# Side-chain swaps in a minibinder against a Rhodothermales glyoxalase

Target glyoxalase: MTERDRILLSLRPDVYASPAAATTELEAFLHRTLRPVLKLQNETLLALVAADVRKRVPGFDGFAPDDQRERLAETLRRDSRLKRVLLGVVYGALTQGELAFALAHEPEVRRRVVALLAERVTSQTGTVAGAV

Starting minibinder, 65 residues: DEEEEDEEYLELMIRFWSSDDLEEKLALVAELEARFPDDPFYSLYEEALADIGLSYEEFRRRYFS

The predicted pose of the binder on its target:
Amino acid sequence: MTERDRILLSLRPDVYASPAAATTELEAFLHRTLRPVLKLQNETLLALVAADVRKRVPGFDGFAPDDQRERLAETLRRDSRLKRVLLGVVYGALTQGELAFALAHEPEVRRRVVALLAERVTSQTGTVAGAV
Amino acid sequence: DEEEEDEEYLELMIRFWSSDDLEEKLALVAELEARFPDDPFYSLYEEALADIGLSYEEFRRRYFS
């Protein structure tokens, strides 16, 4: 384990996840690695989404909350460039061993990271709008 | 194709957490499992069943004997 890896692990916030009665190795990775990393990177992820929305969606901060949520979900569904940037932010915060695991399960991890990003972004629409 | 599958996955996941109907949530997870058999969805079952106080093991025993 590199010194960089030790530092990355030390930065992660505690995230309480409900214990699963049966957990595959991949399910454990999603809860024990990805959720803490998403929380660590939260401000960066939201700022990147806000910058994209500012360019593409005039008047976003004036939309009703349900319309903001729907538009953010659509953005994450359709904006491949933004998704790749956000994935890079998440992957860049992984240790070497965690990245190797993510790459070994690349389709599954990629799909769930984008879904977790959508959940996180759409639950914080006011924060995204405030940064726009 | 891969982009289309990713979009379908995300659409189903968004519908799942946006729904407040247990039958709809369980149907969405079942569809996710059918379309993405290598992906893990155990925690989604736990989430959907938590509102009625039922564990996944109890759900399986009651409805999938």
């Amino acid at each position: 384990m590199t010194e960089r890896d030790r530092i990355l692990l030390s930065l992660r916030p505690d995230v309480y996840a409900s214990p699963a009665a049966a957990t595959t190795e991949l399910e454990a990775f999603l809860h024990r690695t990805l959720r803490p990393v998403l929380k660590l990177q939260n401000e960066t992820l939201l700022a990147l989404v806000a910058a994209d929305v500012r360019k593409r969606v005039p008047g976003f901060d004036g939309f009703a909350p349900d319309d903001q949520r729907e538009r953010l979900a659509e953005t994450l569904r359709r904006d491949s460039r933004l998704k790749r940037v956000l994935l890079g932010v998440v992957y860049g915060a992984l240790t070497q061993g965690e990245l190797a695991f993510a790459l070994a399960h690349e389709p599954e991890v990629r799909r769930r990271v984008v879904a977790l990003l959508a959940e996180r972004v759409t639950s914080q629409t006011g924060t995204v709008a405030g940064a726009v | 194709d891969e982009e289309e599958e990713d979009e379908e996955y995300l659409e189903l996941m968004i519908r799942f957490w946006s729904s407040d109907d247990l039958e709809e949530k369980l149907a969405l997870v079942a569809e996710l499992e059918a379309r993405f058999p290598d992906d893990p969805f155990y925690s989604l079952y736990e989430e959907a069943l938590a509102d009625i106080g039922l564990s996944y093991e109890e759900f399986r025993r009651r409805y999938f004997s």

The site on the glyoxalase is mostly helical. One stretch carries R110, R111 and R112 beside the acidic E106 and E108, followed by the nonpolar V114 and A115. The target segments A73–R77 and A20–H31 complete the surface. The binder meets it with helix 1, a loop and the start of helix 3. All structures and binding outcomes here are computed predictions, and none has been measured.

Each design is compared with the parent sequence, the best found up to that point. Swapped residues always belong to the binder.

## D39→V and E57→R

Loop residue D39 forms a salt bridge with target R111, close to target E108, while E57 in helix 4 grazes target A21. The calculation strongly disfavors the pair and finds no reliable binding arrangement. Losing the salt bridge is the likelier cause, although neither swap is tested alone.

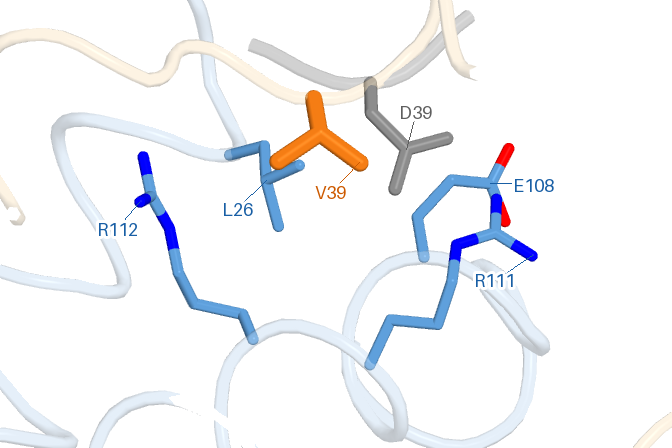
D39→V with target L26, E108, R111 and R112; close-ups show the old side chain gray, the new one orange and target residues blue. The close-ups each come from a single predicted structure, whose polar contacts are dashed; only those that persist from model to model count as bonds in the text.

## E3→Y and F36→L

E3 in helix 1 only brushes target S80, whereas loop residue F36 rests against target R111. Predicted binding is much weaker, and the complex cannot be modelled with confidence. Leucine may be a poor substitute for an aromatic face against arginine.

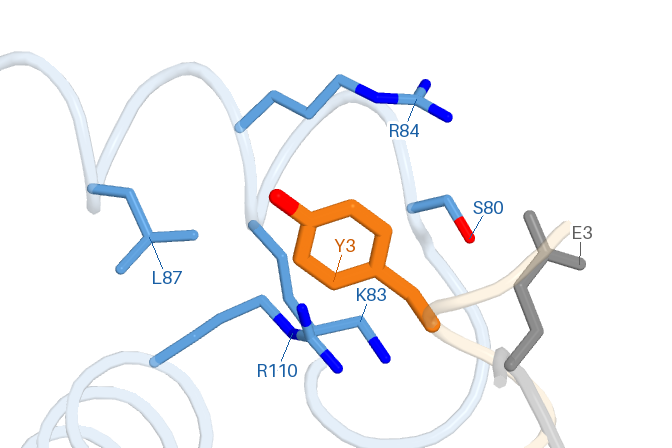
E3→Y with target S80, K83, R84, L87 and R110.

## Y9→N, P40→D and E57→M

Y9 lies against target R111 and R112 and hydrogen-bonds to the latter. P40 sits on target L26 and E27, and E57 is peripheral. The modelled interaction gets weaker. N9 reaches only R111, while D40 gains hydrogen bonds to target T24 and E108 but leaves E27. These polar contacts may not repay the loss of two well-seated rings.

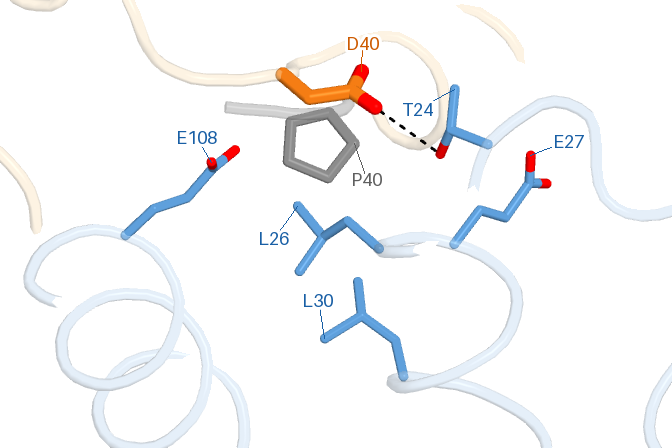
P40→D with target T24, L26, E27, L30 and E108.

## L10→E and D38→N

L10 in helix 1 nestles among target L76, R77, V114 and A115, and loop residue D38 sits near the like-charged target E108. This design is disfavored by the calculation. E10 finds a salt bridge to target K83 but keeps only R77 of its former neighbors. Lost hydrophobic packing probably outweighs any relief from neutralizing D38.

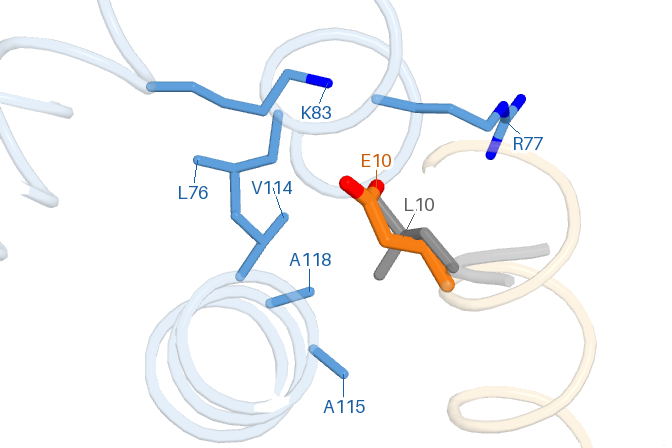
L10→E with target L76, R77, K83, V114, A115 and A118.

## E3→Y and E46→D

E3 makes marginal contact with target S80, as E46 in helix 3 does with target A20. Predicted binding is weaker. Neither replacement holds a steady contact, and binder E2 no longer lies against target R110, which may contribute. The earlier design with Y3 fares worse still, suggesting that F36→L has a cost of its own.

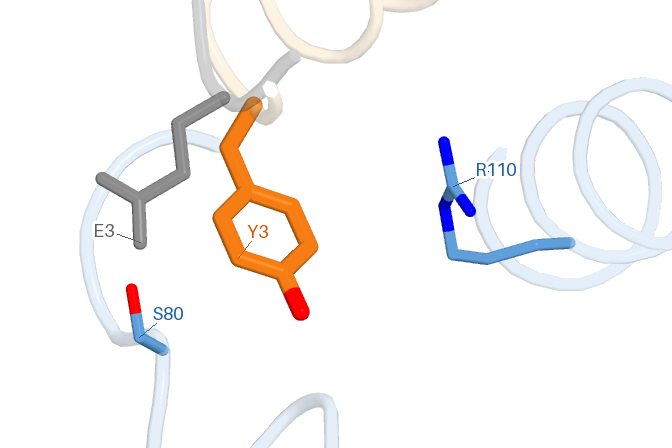
E3→Y with target S80 and R110.

## W17→F and Y42→E

W17 in helix 1 covers target A115 and E119, while Y42 in helix 3 leans on target A20. The modelled interaction gets stronger, and this design becomes the parent sequence. F17 keeps both contacts with a smaller ring. E42 hydrogen-bonds to the side chain and backbone of target T23 and makes a backbone hydrogen bond with target E27. These bonds plausibly outweigh repulsion from E27, though F17 may share the credit.

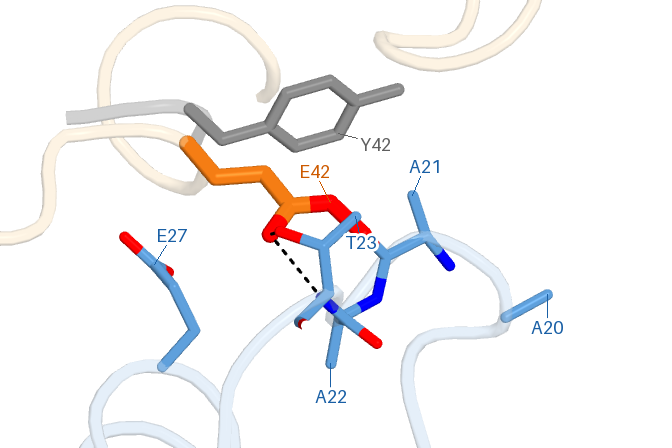
Y42→E with target A20, A21, A22, T23 and E27.

## E2→W, P40→K and F41→K

E2 forms a salt bridge with target R110. In the loop, P40 contacts target L26, E27 and L30, and F41 makes a backbone hydrogen bond with E27. Predicted binding is far weaker, with no dependable placement of the binder. The lost salt bridge, a looser loop and two lysines near the target's arginines could all contribute.

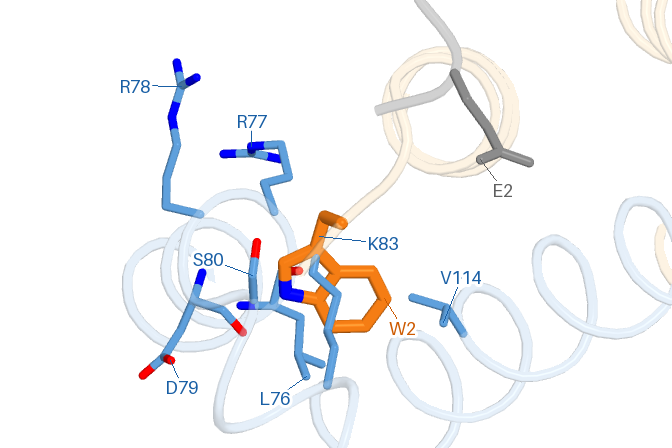
E2→W, superimposed on the parent's pose, with target L76–S80, K83 and V114.

## E2→Q and S43→E

E2 pairs with target R110, and S43 in helix 3 hydrogen-bonds to target R112 and, through backbone, E27. Predicted binding is essentially unchanged, so the parent sequence stays. Q2 still touches R110 without the salt bridge, while E43 bridges to target R35 and R112 and contacts H31. A loss and a gain may cancel.

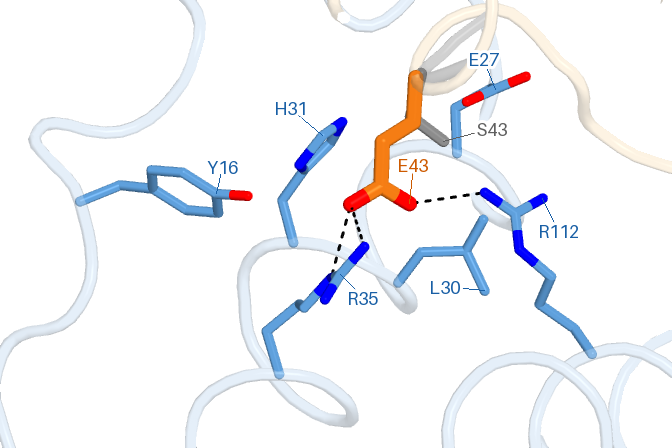
S43→E with target Y16, E27, L30, H31, R35 and R112.

## D6→L, I14→V and F36→M

In helix 1, D6 forms a salt bridge with target R110 and I14 touches target A118; F36 lies on target R111. The combination is heavily disfavored by the calculation, and no credible complex emerges. It removes a charge, some nonpolar bulk and an aromatic ring, any of which might matter.

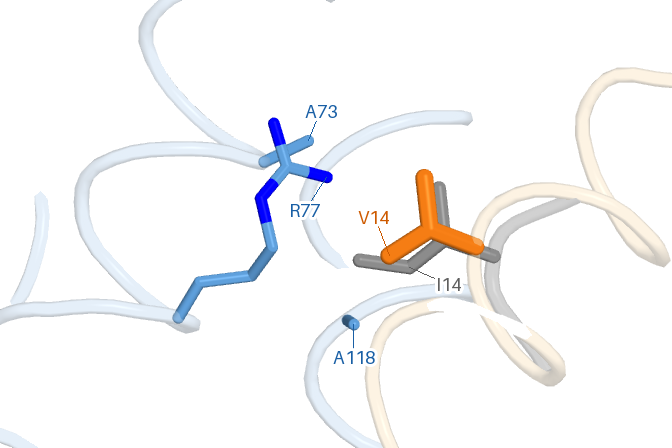
I14→V, superimposed on the parent's pose, with target A73, R77 and A118.

## D6→N and E42→R

D6 pairs with target R110, while E42 bonds to target T23 and E27. The modelled interaction gets much weaker, leaving the binder's position uncertain. Asparagine cannot form the salt bridge, and arginine probably cannot reproduce the hydrogen bonds that glutamate accepts from T23.

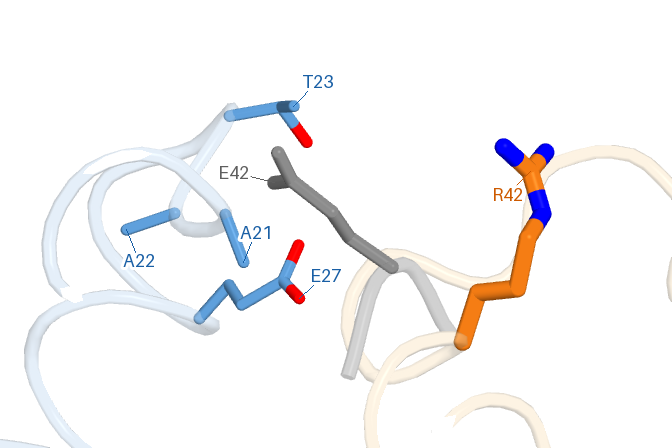
E42→R with target A21, A22, T23 and E27.

## D6→T and E42→T

The same two acids, partners of target R110 and T23 respectively, now become threonines. The result is weaker predicted binding. T6 hydrogen-bonds to R110, but T42 loses T23 and only skims target E27. A short, neutral hydroxyl side chain seems an incomplete replacement for a carboxylate at one or both positions.

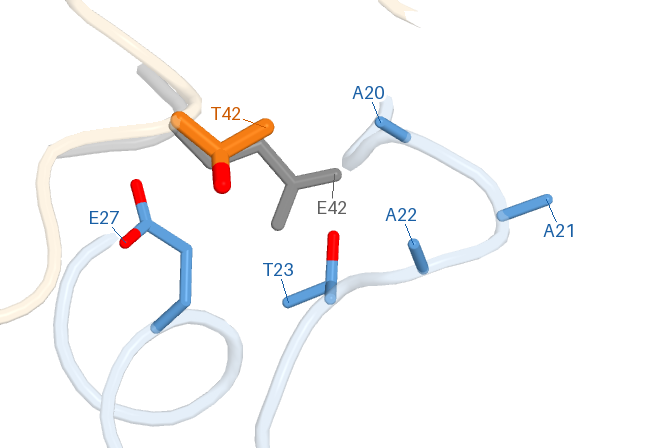
E42→T with target A20, A21, A22, T23 and E27.

## L54→M and F64→K

Neither L54, in a loop, nor F64, in helix 4, has a lasting contact with the target. The calculation favors this design, and both swaps enter the parent sequence. The new residues also stay off the interface. Binder E42 gains packing against target T23, but the contacts do not really explain the improvement.

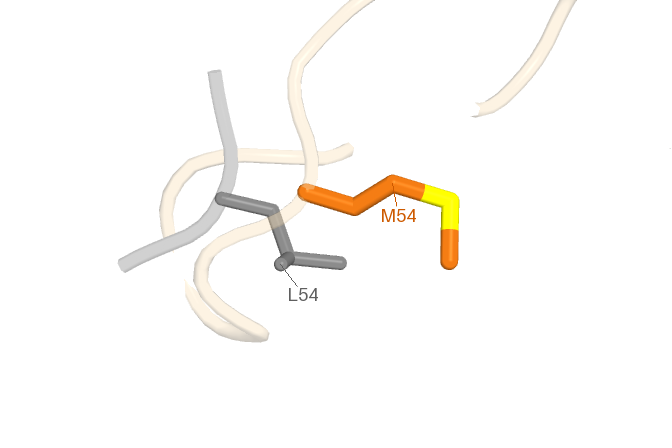
L54→M, with no target residue near enough to be drawn.

## D39→H and L44→I

D39 bridges to target R111, and L44 in helix 3 lightly touches target R112. Predicted binding becomes far weaker, and no convincing bound structure is found. As with valine at position 39, the missing carboxylate is the main suspect, though a β-branched isoleucine could also strain helix 3.

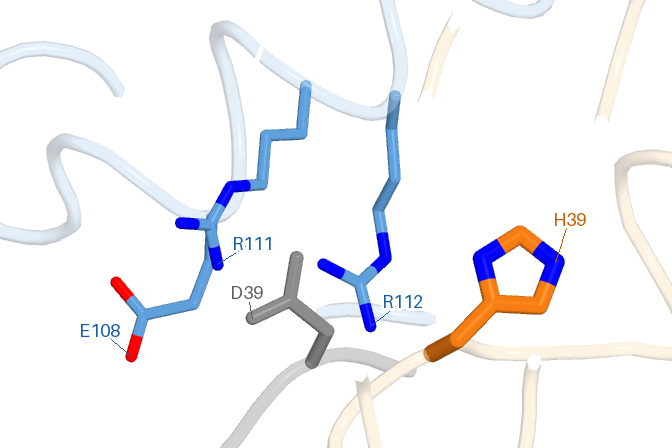
D39→H with target E108, R111 and R112.

## Y9→F, F17→M and D39→I

Y9 contacts target R111 and R112, F17 covers target A115 and E119, and D39 pairs with R111. The calculation disfavors these swaps by a wide margin. F9 retains both arginines, M17 loses A115, and I39 rests against target E108 and R112 without a salt bridge. This again points to the acid at position 39, although lost packing in helix 1 may add to the cost.

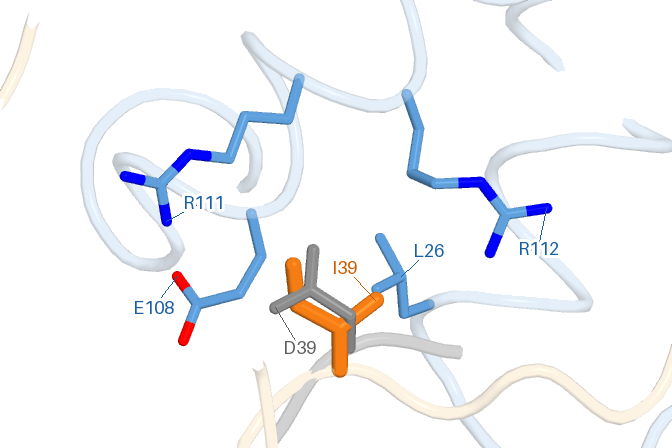
D39→I with target L26, E108, R111 and R112.

## F36→W and D38→G

F36 lies against target R111, and D38 is close to the negative charge of target E108. The modelled interaction holds about level, and the parent sequence is retained. W36 keeps the R111 contact, while G38 only grazes target L26 and E108. Position 36 apparently accepts another aromatic ring, and removing the neighboring acid brings no evident benefit.

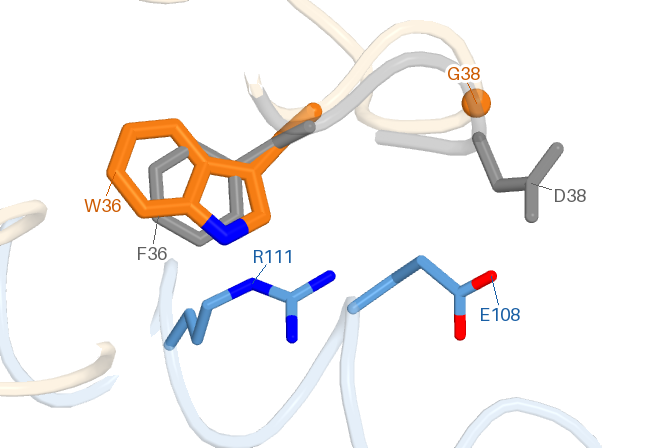
F36→W and D38→G with target E108 and R111.

## E2→P, L44→F and R60→Q

E2 pairs with target R110, whereas L44 and helix 4 residue R60 make glancing contacts with target R112 and T23, respectively. Much weaker binding is predicted. P2 and Q60 have no stable partner. F44 settles against R112 while binder Y9 and M13 lose their packing on it, so crowding by the new ring may compound the loss at R110.

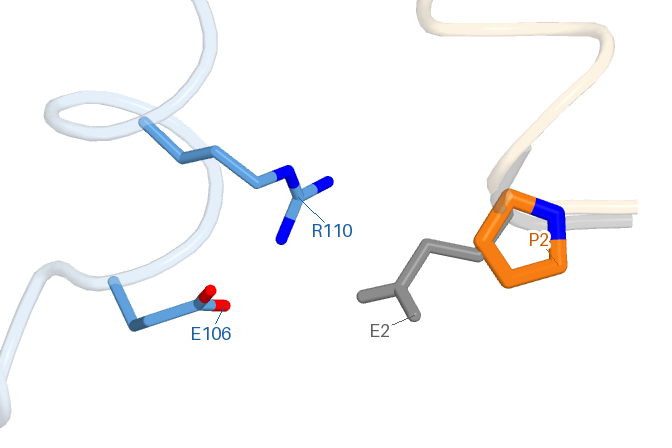
E2→P with target E106 and R110.

## D1→S, F41→M and F59→Y

The terminal D1 and F59 in helix 4 have no consistent target partner, and F41 makes a backbone hydrogen bond with target E27. Predicted binding is stronger, and all three swaps are kept. M41 preserves the backbone bond, while S1 and Y59 remain off the interface. At target R112, binder Y9 trades packing for a hydrogen bond and binder L44 gains packing. The benefit may therefore be indirect, and it cannot be assigned to one swap.

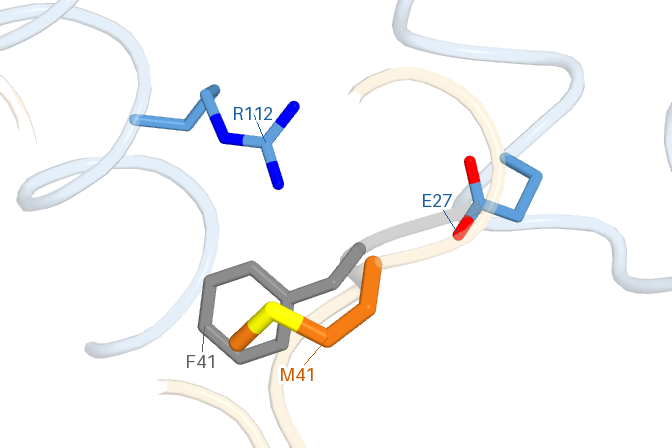
F41→M with target E27 and R112.

## The combined swaps: D1→S, W17→F, F41→M, Y42→E, L54→M, F59→Y and F64→K

This last design is the best overall, with far stronger predicted binding than the starting minibinder.

Final sequence: SEEEEDEEYLELMIRFFSSDDLEEKLALVAELEARFPDDPMESLYEEALADIGMSYEEYRRRYKS

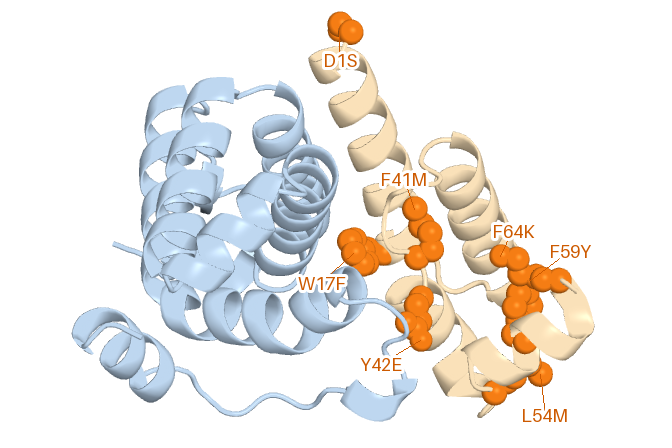
The final complex, with the target pale blue, the binder pale orange and side chains that differ from the start as orange spheres.

The predictions favor a binder that meets the target's arginines with acids: D39 at R111, E2 and D6 at R110, and the untested E11 at R77. Every design lacking D39 or D6 is disfavored, though always alongside other swaps. Binder position 42 does best as glutamate, which hydrogen-bonds to target T23.

Nonpolar side chains carry much of the remaining interface. Binder L10, M13, I14 and F17 cover the surface around target R77, V114, A115 and A118, and binder P40 fits against target L26 and L30. Aromatic rings at binder positions 9 and 36 appear to suit target R111.

The calculations argue against charge at binder positions 10 and 40, arginine or threonine at 42, aliphatic residues at 36 and, less clearly, tyrosine at 3 or replacing L44. They tolerate binder acids near target E27 and E108, and give no reason to sacrifice a salt bridge or hydrogen bond to relieve that repulsion.